Student: The target is a helix-turn-helix transcriptional regulator from Lactococcus lactis.

Target sequence: MPSDLGNLMVMAENIQYYLDQNKINSVKMAEDLNINYTTVRNWIQGRSYPRIDKIEMMANYFGVEKSDLIERHTKKENLTKFSDDLENAIEHAENYSGKPLSSTDKQILRGVIEAYLQNRDGNEE

Starting nanobody sequence: QVQLQESGGGLVQPGGSLRLSCAASGTDIADNGLGWYRQAPGKERELVASIADDGDTEYAESVEGRFTISRDNVKNTLYLQMNSLKPEDTAMYYCRDLDSGSWGQGTQVTVSS

This is the structural model for those sequences.
């Protein structure tokens, strides 16, 4: 089974995705996390895989879960569009409040919205 | 040993242009990430522009559209073309090899009438 766990290209694509979403270049991330630039470049190029402590550092840096970096997002194209709309809404709330939501907070918000949408169709019209 | 030497700084009027150079030795810059930083008096050194080993560039928001980072692999030299200069661009400018962490000595850019 080709697992997303440890997949070099899945990790590389996810790191680049979150860099783009946060408008951060790889040089800035390397500096902020005190990680050698060549090491970060190798991750982004799919030449090496970050250790779990580096995955945790990046997850915290981006405000996401470790699984968001480890796991493939491509099979969830419809969920990706819903997730993009949701992430957009969460970013606006963060900007309005001036305080970023933790990765745990974001996970809770996603779960609540998903549960609501799944259950609304149970109502008779 | 990586050595970096900046040149091309000076005094320029607002709206003017300057081109900074950074001559490198002890490394082949074709394979490296490189950056330009600046430090205004009383402020921390900040990244202005970077160029990755694959040629991708990134710029600070304050300089985007006005500054262009480039390199000449034959001359082993990094450049920063600075156009439409503003007084807030006044700073000591440093080049950096992002792989070795080495810094140049810096070159002063002063934008004032």
């Amino acid at each position: 089974m080709p697992s997303d766990l440890g997949n070099l290209m899945v990790m590389a694509e996810n790191i680049q995705y979150y860099l783009d979403q946060n408008k951060i270049n790889s040089v800035k991330m390397a500096e902020d996390l005190n990680i050698n630039y060549t090491t970060v470049r190798n991750w982004i190029q799919g030449r090496s895989y970050p250790r779990i402590d580096k995955i945790e550092m990046m997850a915290n840096y981006f405000g996401v879960e470790k699984s968001d970096l480890i796991e493939r997002h491509t099979k969830k194209e419809n969920l990706t569009k819903f997730s993009d709309d949701l992430e957009n809404a969460i970013e606006h709330a963060e900007n309005y409040s001036g305080k970023p939501l933790s990765s745990t907070d974001k996970q809770i918000l996603r779960g609540v919205i998903e549960a609501y949408l799944q259950n609304r169709d149970g109502n008779e019209e | 040993q990586v050595q970096l030497q900046e040149s091309g700084g000076g005094l320029v009027q607002p709206g003017g242009s300057l081109r900074l150079s950074c001559a490198a030795s002890g490394t082949d810059i074709a394979d490296n990430g490189l950056g330009w930083y600046r430090q205004a008096p009383g402020k921390e050194r900040e990244l202005v522009a970077s160029i990755a080993d694959d040629g991708d560039t990134e710029y600070a928001e304050s300089v985007e559209g006005r500054f262009t980072i480039s390199r000449d692999n034959v001359k082993n030299t990094l450049y920063l073309q600075m156009n439409s200069l503003k007084p807030e661009d006044t700073a000591m400018y440093y080049c950096r090899d992002l792989d070795s962490g080495s810094w140049g000595q810096g070159t002063q850019v002063t934008v004032s009438s």

All structures and binding effects here are computed, and only experiments could confirm them.

Numbering each chain sequentially, what do D54N, L98I and D99T do to the binder?

Tutor: Computed binding goes down. In the starting binder's CDR3, Leu98 rests against target Val27 and Tyr37, and Asp99 hydrogen-bonds to target Thr38, while Asp54 in CDR2 only grazes target Gln45. The new design cannot be placed reliably on the target, and no single substitution can be blamed. The start remains the baseline.

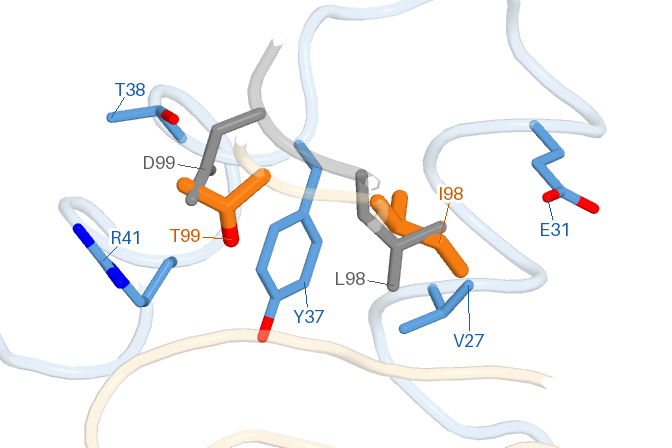
L98I and D99T near target Val27, Tyr37 and Thr38, with old side chains gray, new ones orange and target residues blue. Each close-up shows one of several predicted models, with close polar atoms joined by dashes; the text counts only contacts that most of the models share.

Student: What about E58R, in CDR2?

Tutor: It scores far above the start and becomes the baseline. Glu58 touches only target Asn25, whereas Arg58 lies along Lys23, Ile24 and Asn25. The binder also shifts: its Ser50 gains a hydrogen bond to target Asn25, its Ala52 settles against that residue, and its Asp53 gains a backbone hydrogen bond to target Tyr37. Binder Leu47 loses its contact with target Val27, and Asp99 its bond to target Thr38. Arginine's longer reach may suit this loop, and removing a negative charge may also help.

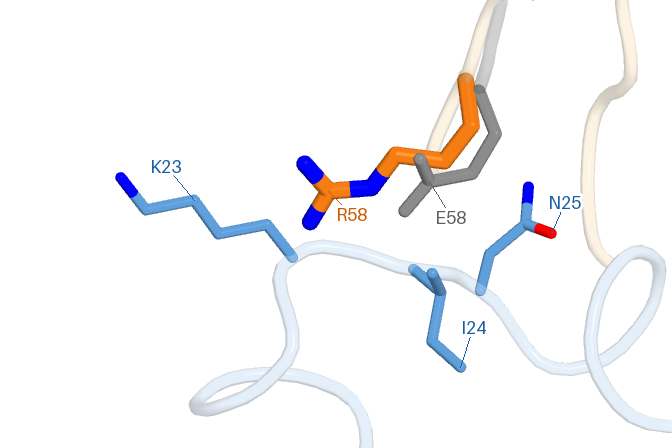
E58R beside target Lys23, Ile24 and Asn25, with the old binder laid onto the new pose.

Student: With Arg58 in place, how do G33A, R58E and L98F fare?

Tutor: The calculation strongly disfavors them and finds no dependable pose. Reversing the previous substitution is a natural suspect. However, binder Gly33 in CDR1 and Leu98 both lie by target Val27 and Tyr37, so added bulk there could contribute.

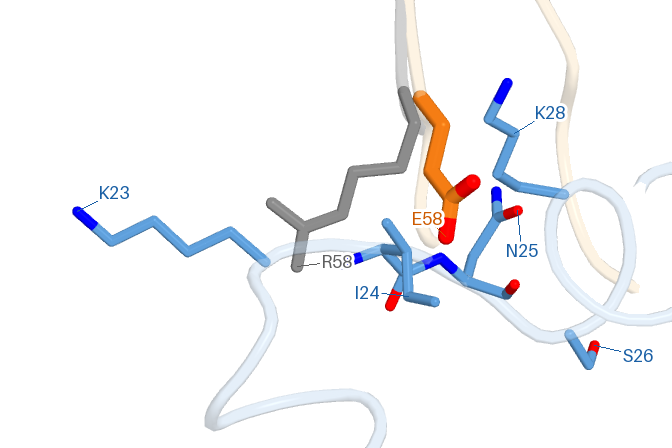
R58E near target Lys23, Ile24 and Asn25, overlaid on the baseline pose.

Student: And S50N, A52V and D53Y, all in CDR2?

Tutor: That design is a much poorer predicted binder. In the baseline, Ser50 and Ala52 meet target Asn25, while Asp53 hydrogen-bonds to target Tyr37 and Gln45 and leans on Arg41. All three replacements are larger and might crowd this polar network, though their placement is too uncertain to tell.

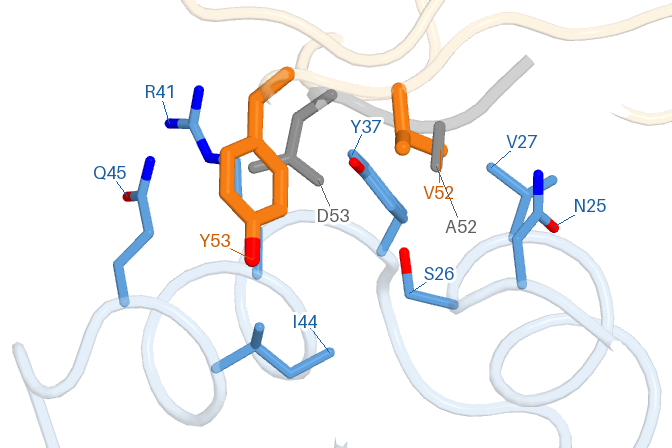
D53Y and A52V with target Asn25, Tyr37, Arg41 and Gln45.

Student: What happens with G33F, A52G and R58E?

Tutor: Computed binding falls steeply, and no clear pose emerges. The binder loses the Ala52 methyl group against target Asn25, trades Arg58 for glutamate again, and gains a large ring at position 33. These effects cannot be separated.

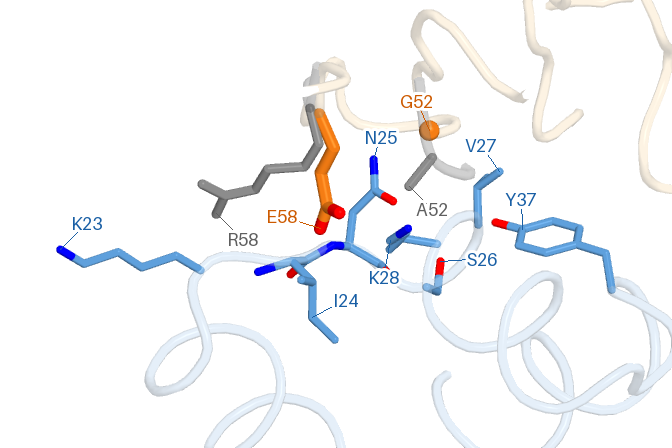
R58E and A52G near target Lys23, Ile24 and Asn25, superimposed on the baseline pose.

Student: How does D54I do alone?

Tutor: It scores far below the baseline. Binder Asp54 only brushes target Gln16, and isoleucine finds no lasting partner. Nearby, binder Asp56 stops resting against target Asn25. Aspartate may help shape the CDR2 turn, since its direct contact hardly explains such a loss.

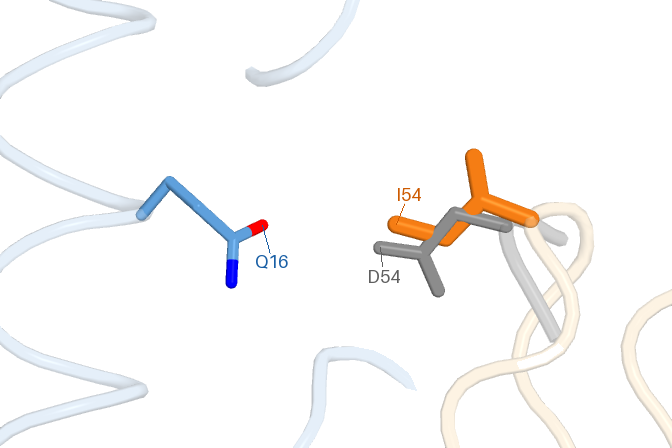
D54I beside target Gln16.

Student: What about D56H, further along that loop?

Tutor: This is predicted to diminish binding greatly. Binder Asp56 sits near target Asp20, a like charge, but also nestles against target Asn25 and makes a backbone hydrogen bond to it. Histidine removes the charge conflict yet gives no reliable pose, so aspartate's fit may outweigh the repulsion.

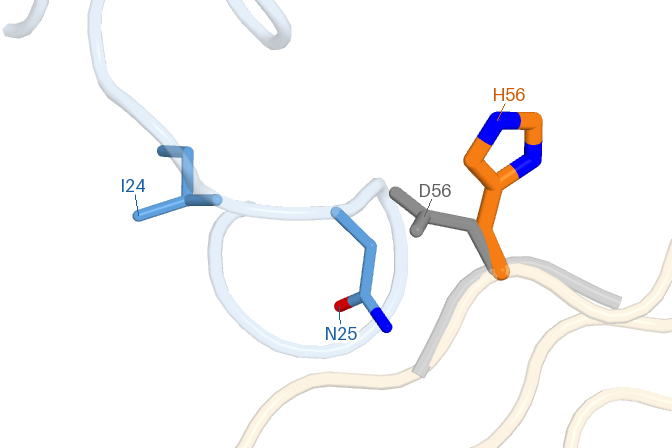
D56H near target Ile24 and Asn25, overlaid on the baseline pose.

Student: And S50G?

Tutor: Computed binding goes down sharply. Binder Ser50 hydrogen-bonds to target Asn25 and touches Val27. Glycine has no side chain for either job and makes the backbone more flexible, which may be why the design has no settled position on the target.

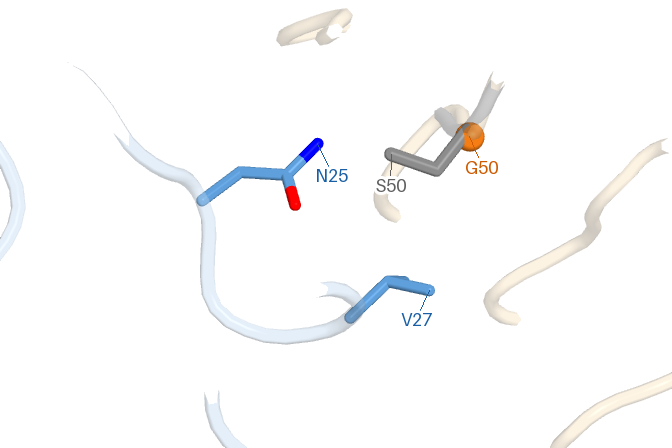
S50G near target Asn25 and Val27, placed on the baseline pose.

Student: What comes of L34F, S50R and I51L?

Tutor: The design scores below the baseline. It docks differently, with Arg50 against target Met9 and hydrogen-bonded to the backbone of Gln45, replacing serine's contacts with Asn25 and Val27. Binder positions 34 and 51 lose their faint contacts. Arginine may be too large for serine's site, though it is not tested alone.

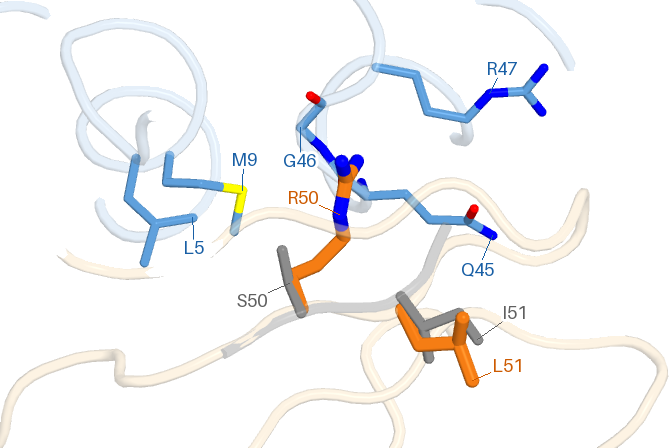
S50R and I51L near target Met9 and Gln45, with the old binder laid onto the new pose.

Student: How about G33N and L34P in CDR1, with T57S in CDR2?

Tutor: They are heavily disfavored by the calculation. The original residues only skim target Val27, Tyr37 and Asn25, and the new contacts cannot be assigned with confidence. Replacing glycine and introducing proline both restrict the backbone, so the cause may lie in the binder's own shape.

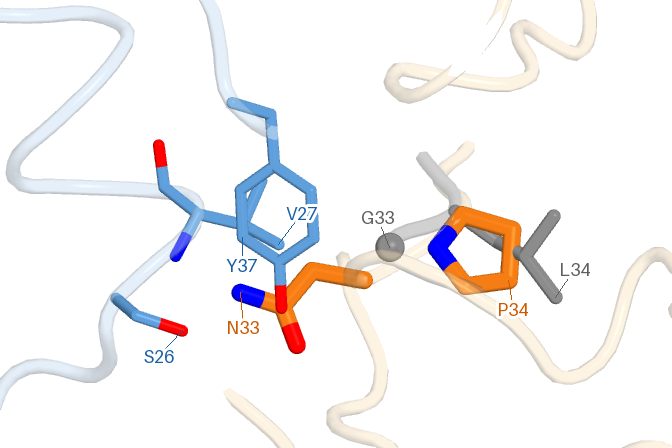
G33N and L34P near target Ser26, Val27 and Tyr37, overlaid on the baseline pose.

Student: What does L34G do by itself?

Tutor: It makes a far poorer predicted binder, with no trustworthy pose. Binder Leu34 has just a marginal contact with target Val27. This position usually points into a nanobody's core, so leucine probably supports the binding loops from within.

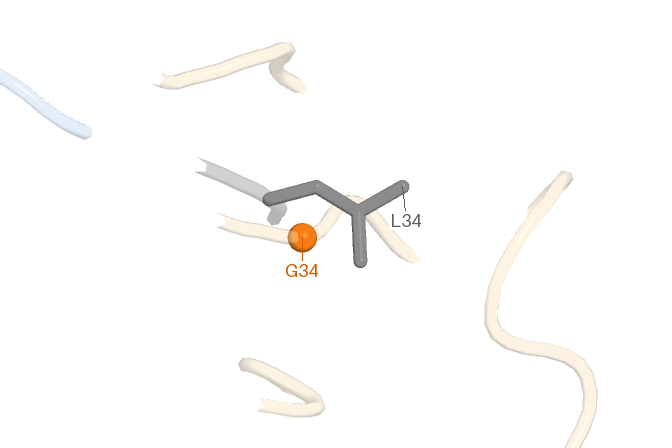
L34G, with no target residue close enough to be drawn.

Student: What about D28N and I29V in CDR1, with R58Y?

Tutor: Computed binding goes up, and all three substitutions enter the baseline. Binder Tyr58 keeps arginine's contacts with target Ile24 and Asn25 and exchanges Lys23 for Lys28. Binder Ser50 adds a backbone hydrogen bond to target Asn25, while Ala52 loses its contact there. An aromatic ring may suit this patch by offering a broad surface without a positive charge near the lysines. Binder positions 28 and 29 have no stable target contact before or after, but indirect effects are possible, so tyrosine cannot take sole credit.

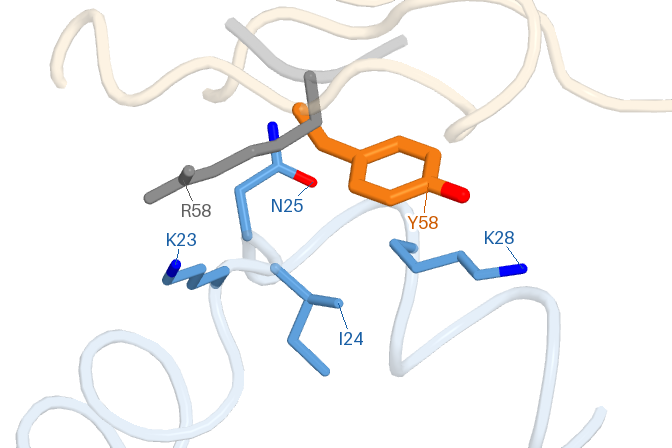
R58Y with target Lys23, Ile24, Asn25 and Lys28.

Student: From that baseline, what do L34F, Y58F and D99V give?

Tutor: A poorer predicted binder. Phe58 touches the same three target residues as tyrosine, and Phe34 loses leucine's light contact with target Val27. In this baseline, binder Asp99 touches target Thr38 and forms a salt bridge with Arg41. Val99 instead lies against target Tyr37 and Thr38, while binder Asp53 takes up a bridge to Arg41. The cost could come from the lost charge, the missing hydroxyl or the bulkier residue 34.

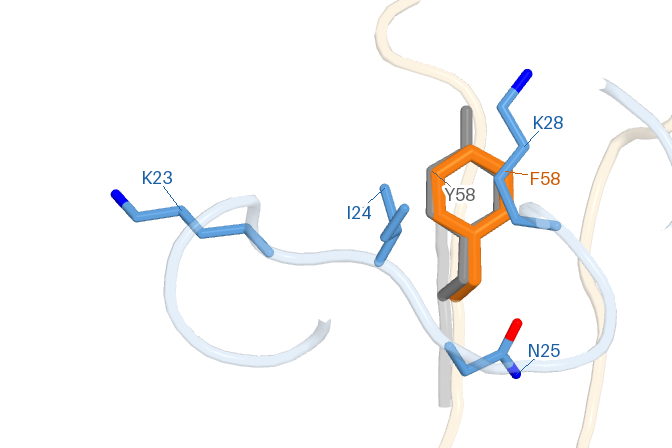
Y58F beside target Ile24, Asn25 and Lys28.

Student: And S50D, L98G and D99L?

Tutor: They score far below the baseline, leaving the pose unresolved. Glycine removes the binder's hydrophobic cover for target Val27 and Tyr37, leucine cannot form a salt bridge with target Arg41, and aspartate puts a charge where serine meets target Asn25 and Val27. Any of these could matter.

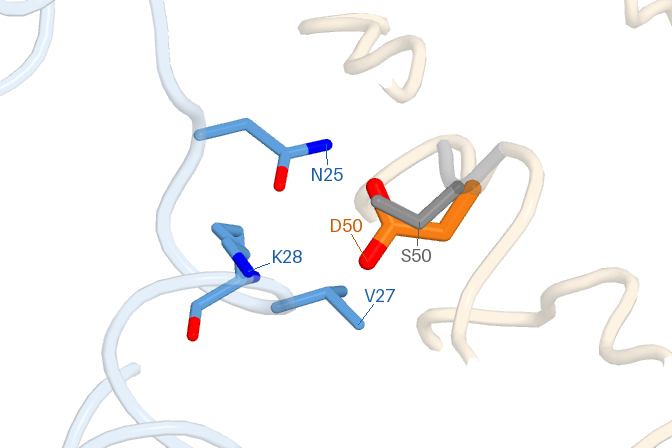
S50D near target Asn25, Val27 and Lys28, superimposed on the baseline pose.

Student: How does L98K fare?

Tutor: It is predicted to diminish binding. Lys98 retains leucine's contacts with target Val27 and Tyr37 and even adds a salt bridge to target Glu31. That bridge may not repay the cost of drawing a charged group out of water beside a hydrophobic patch.

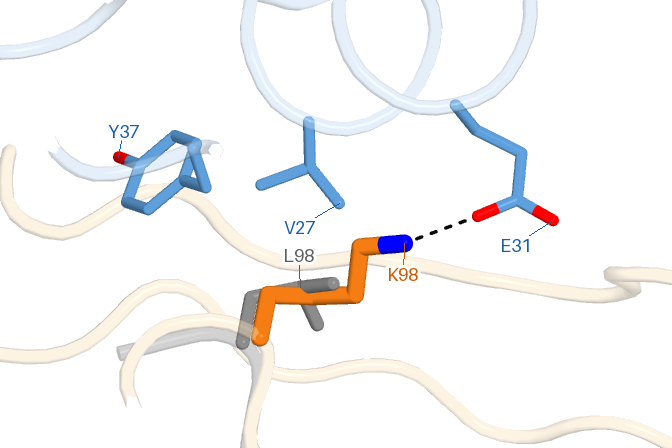
L98K with target Val27, Glu31 and Tyr37.

Student: What about Y58S?

Tutor: Computed binding goes down. Ser58 still reaches target Asn25 but loses Ile24 and Lys28. Both side chains carry a hydroxyl, which suggests that the ring's size and reach are what serine lacks.

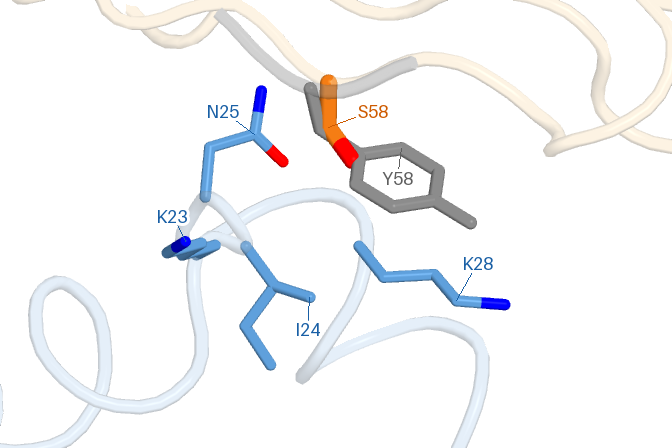
Y58S beside target Ile24, Asn25 and Lys28.

Student: And I51Y, in CDR2?

Tutor: The calculation disfavors it. Either side chain leaves this position in only glancing contact with target Asn25 and Val27, so the contacts do not explain the drop.

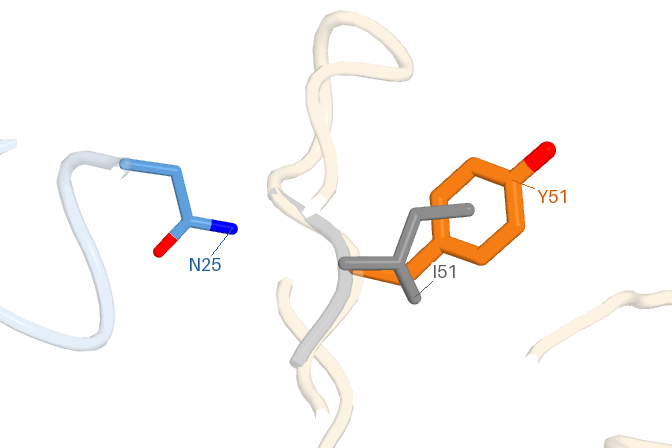
I51Y near target Asn25.

Student: What happens with D53E, D56H and D99Y?

Tutor: The design scores below the baseline. Binder Glu53 gains a salt bridge to target Arg41 and keeps the bond to Gln45, but of two hydrogen bonds to target Tyr37, only the backbone one survives. His56 avoids the like charge of target Asp20 and keeps the backbone bond to Asn25, but no longer presses against Asn25 and merely touches target Gln16, to which Asp56 hydrogen-bonds. Tyr99 contacts target Thr38 and Arg41 without a salt bridge, and binder Asp31 loses its backbone hydrogen bond to Arg41. Together, the polar losses seem to outweigh the gains.

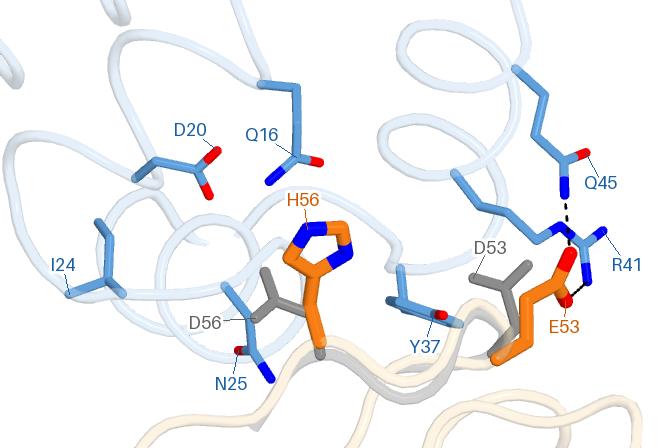
D53E and D56H with target Gln16, Asp20, Asn25, Tyr37, Arg41 and Gln45.

Student: Which design comes out best overall?

Tutor: The one carrying D28N, I29V and E58Y relative to the start. Its computed binding is far above the starting design's, and its interface is predicted with moderate confidence.

Final sequence: QVQLQESGGGLVQPGGSLRLSCAASGTNVADNGLGWYRQAPGKERELVASIADDGDTYYAESVEGRFTISRDNVKNTLYLQMNSLKPEDTAMYYCRDLDSGSWGQGTQVTVSS

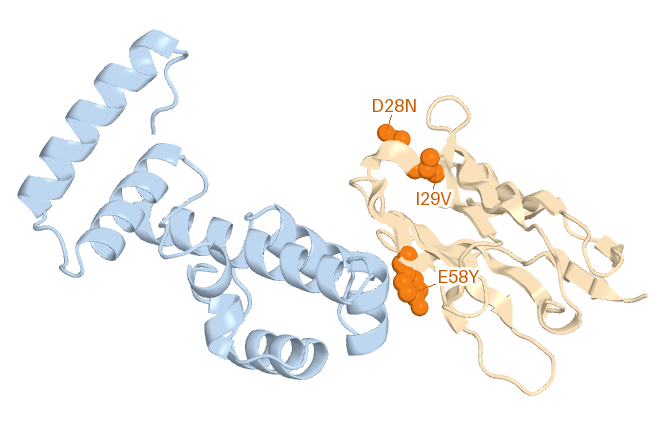
The whole final complex, with the target pale blue, the binder pale orange and side chains that differ from the start as orange spheres.

Student: So what does this target want from a binder?

Tutor: The predictions favor a CDR2 fitted closely around target Asn25. That means a small hydrogen-bonding serine at binder position 50, aspartate at 56, and a large side chain at 58, where tyrosine scores above serine and arginine far above glutamate. Binder Asp53 extends this polar network to target Tyr37 and Gln45.

In CDR3, they favor hydrophobic Leu98 against target Val27 and Tyr37. The best design also pairs Asp99 with target Arg41, although neither Asp53 nor Asp99 is substituted alone. Its framework adds contacts that no substitution probes, from binder Tyr37 to target Glu31 and from binder Leu47 to target Lys28.

The calculations argue against glutamate at 58, glycine at 50, histidine at 56 and lysine at 98, even where a substitution adds a salt bridge or removes a repulsion. They also favor keeping binder Leu34, Ile51 and Asp54, which hardly touch the target but may hold the contacting residues in place.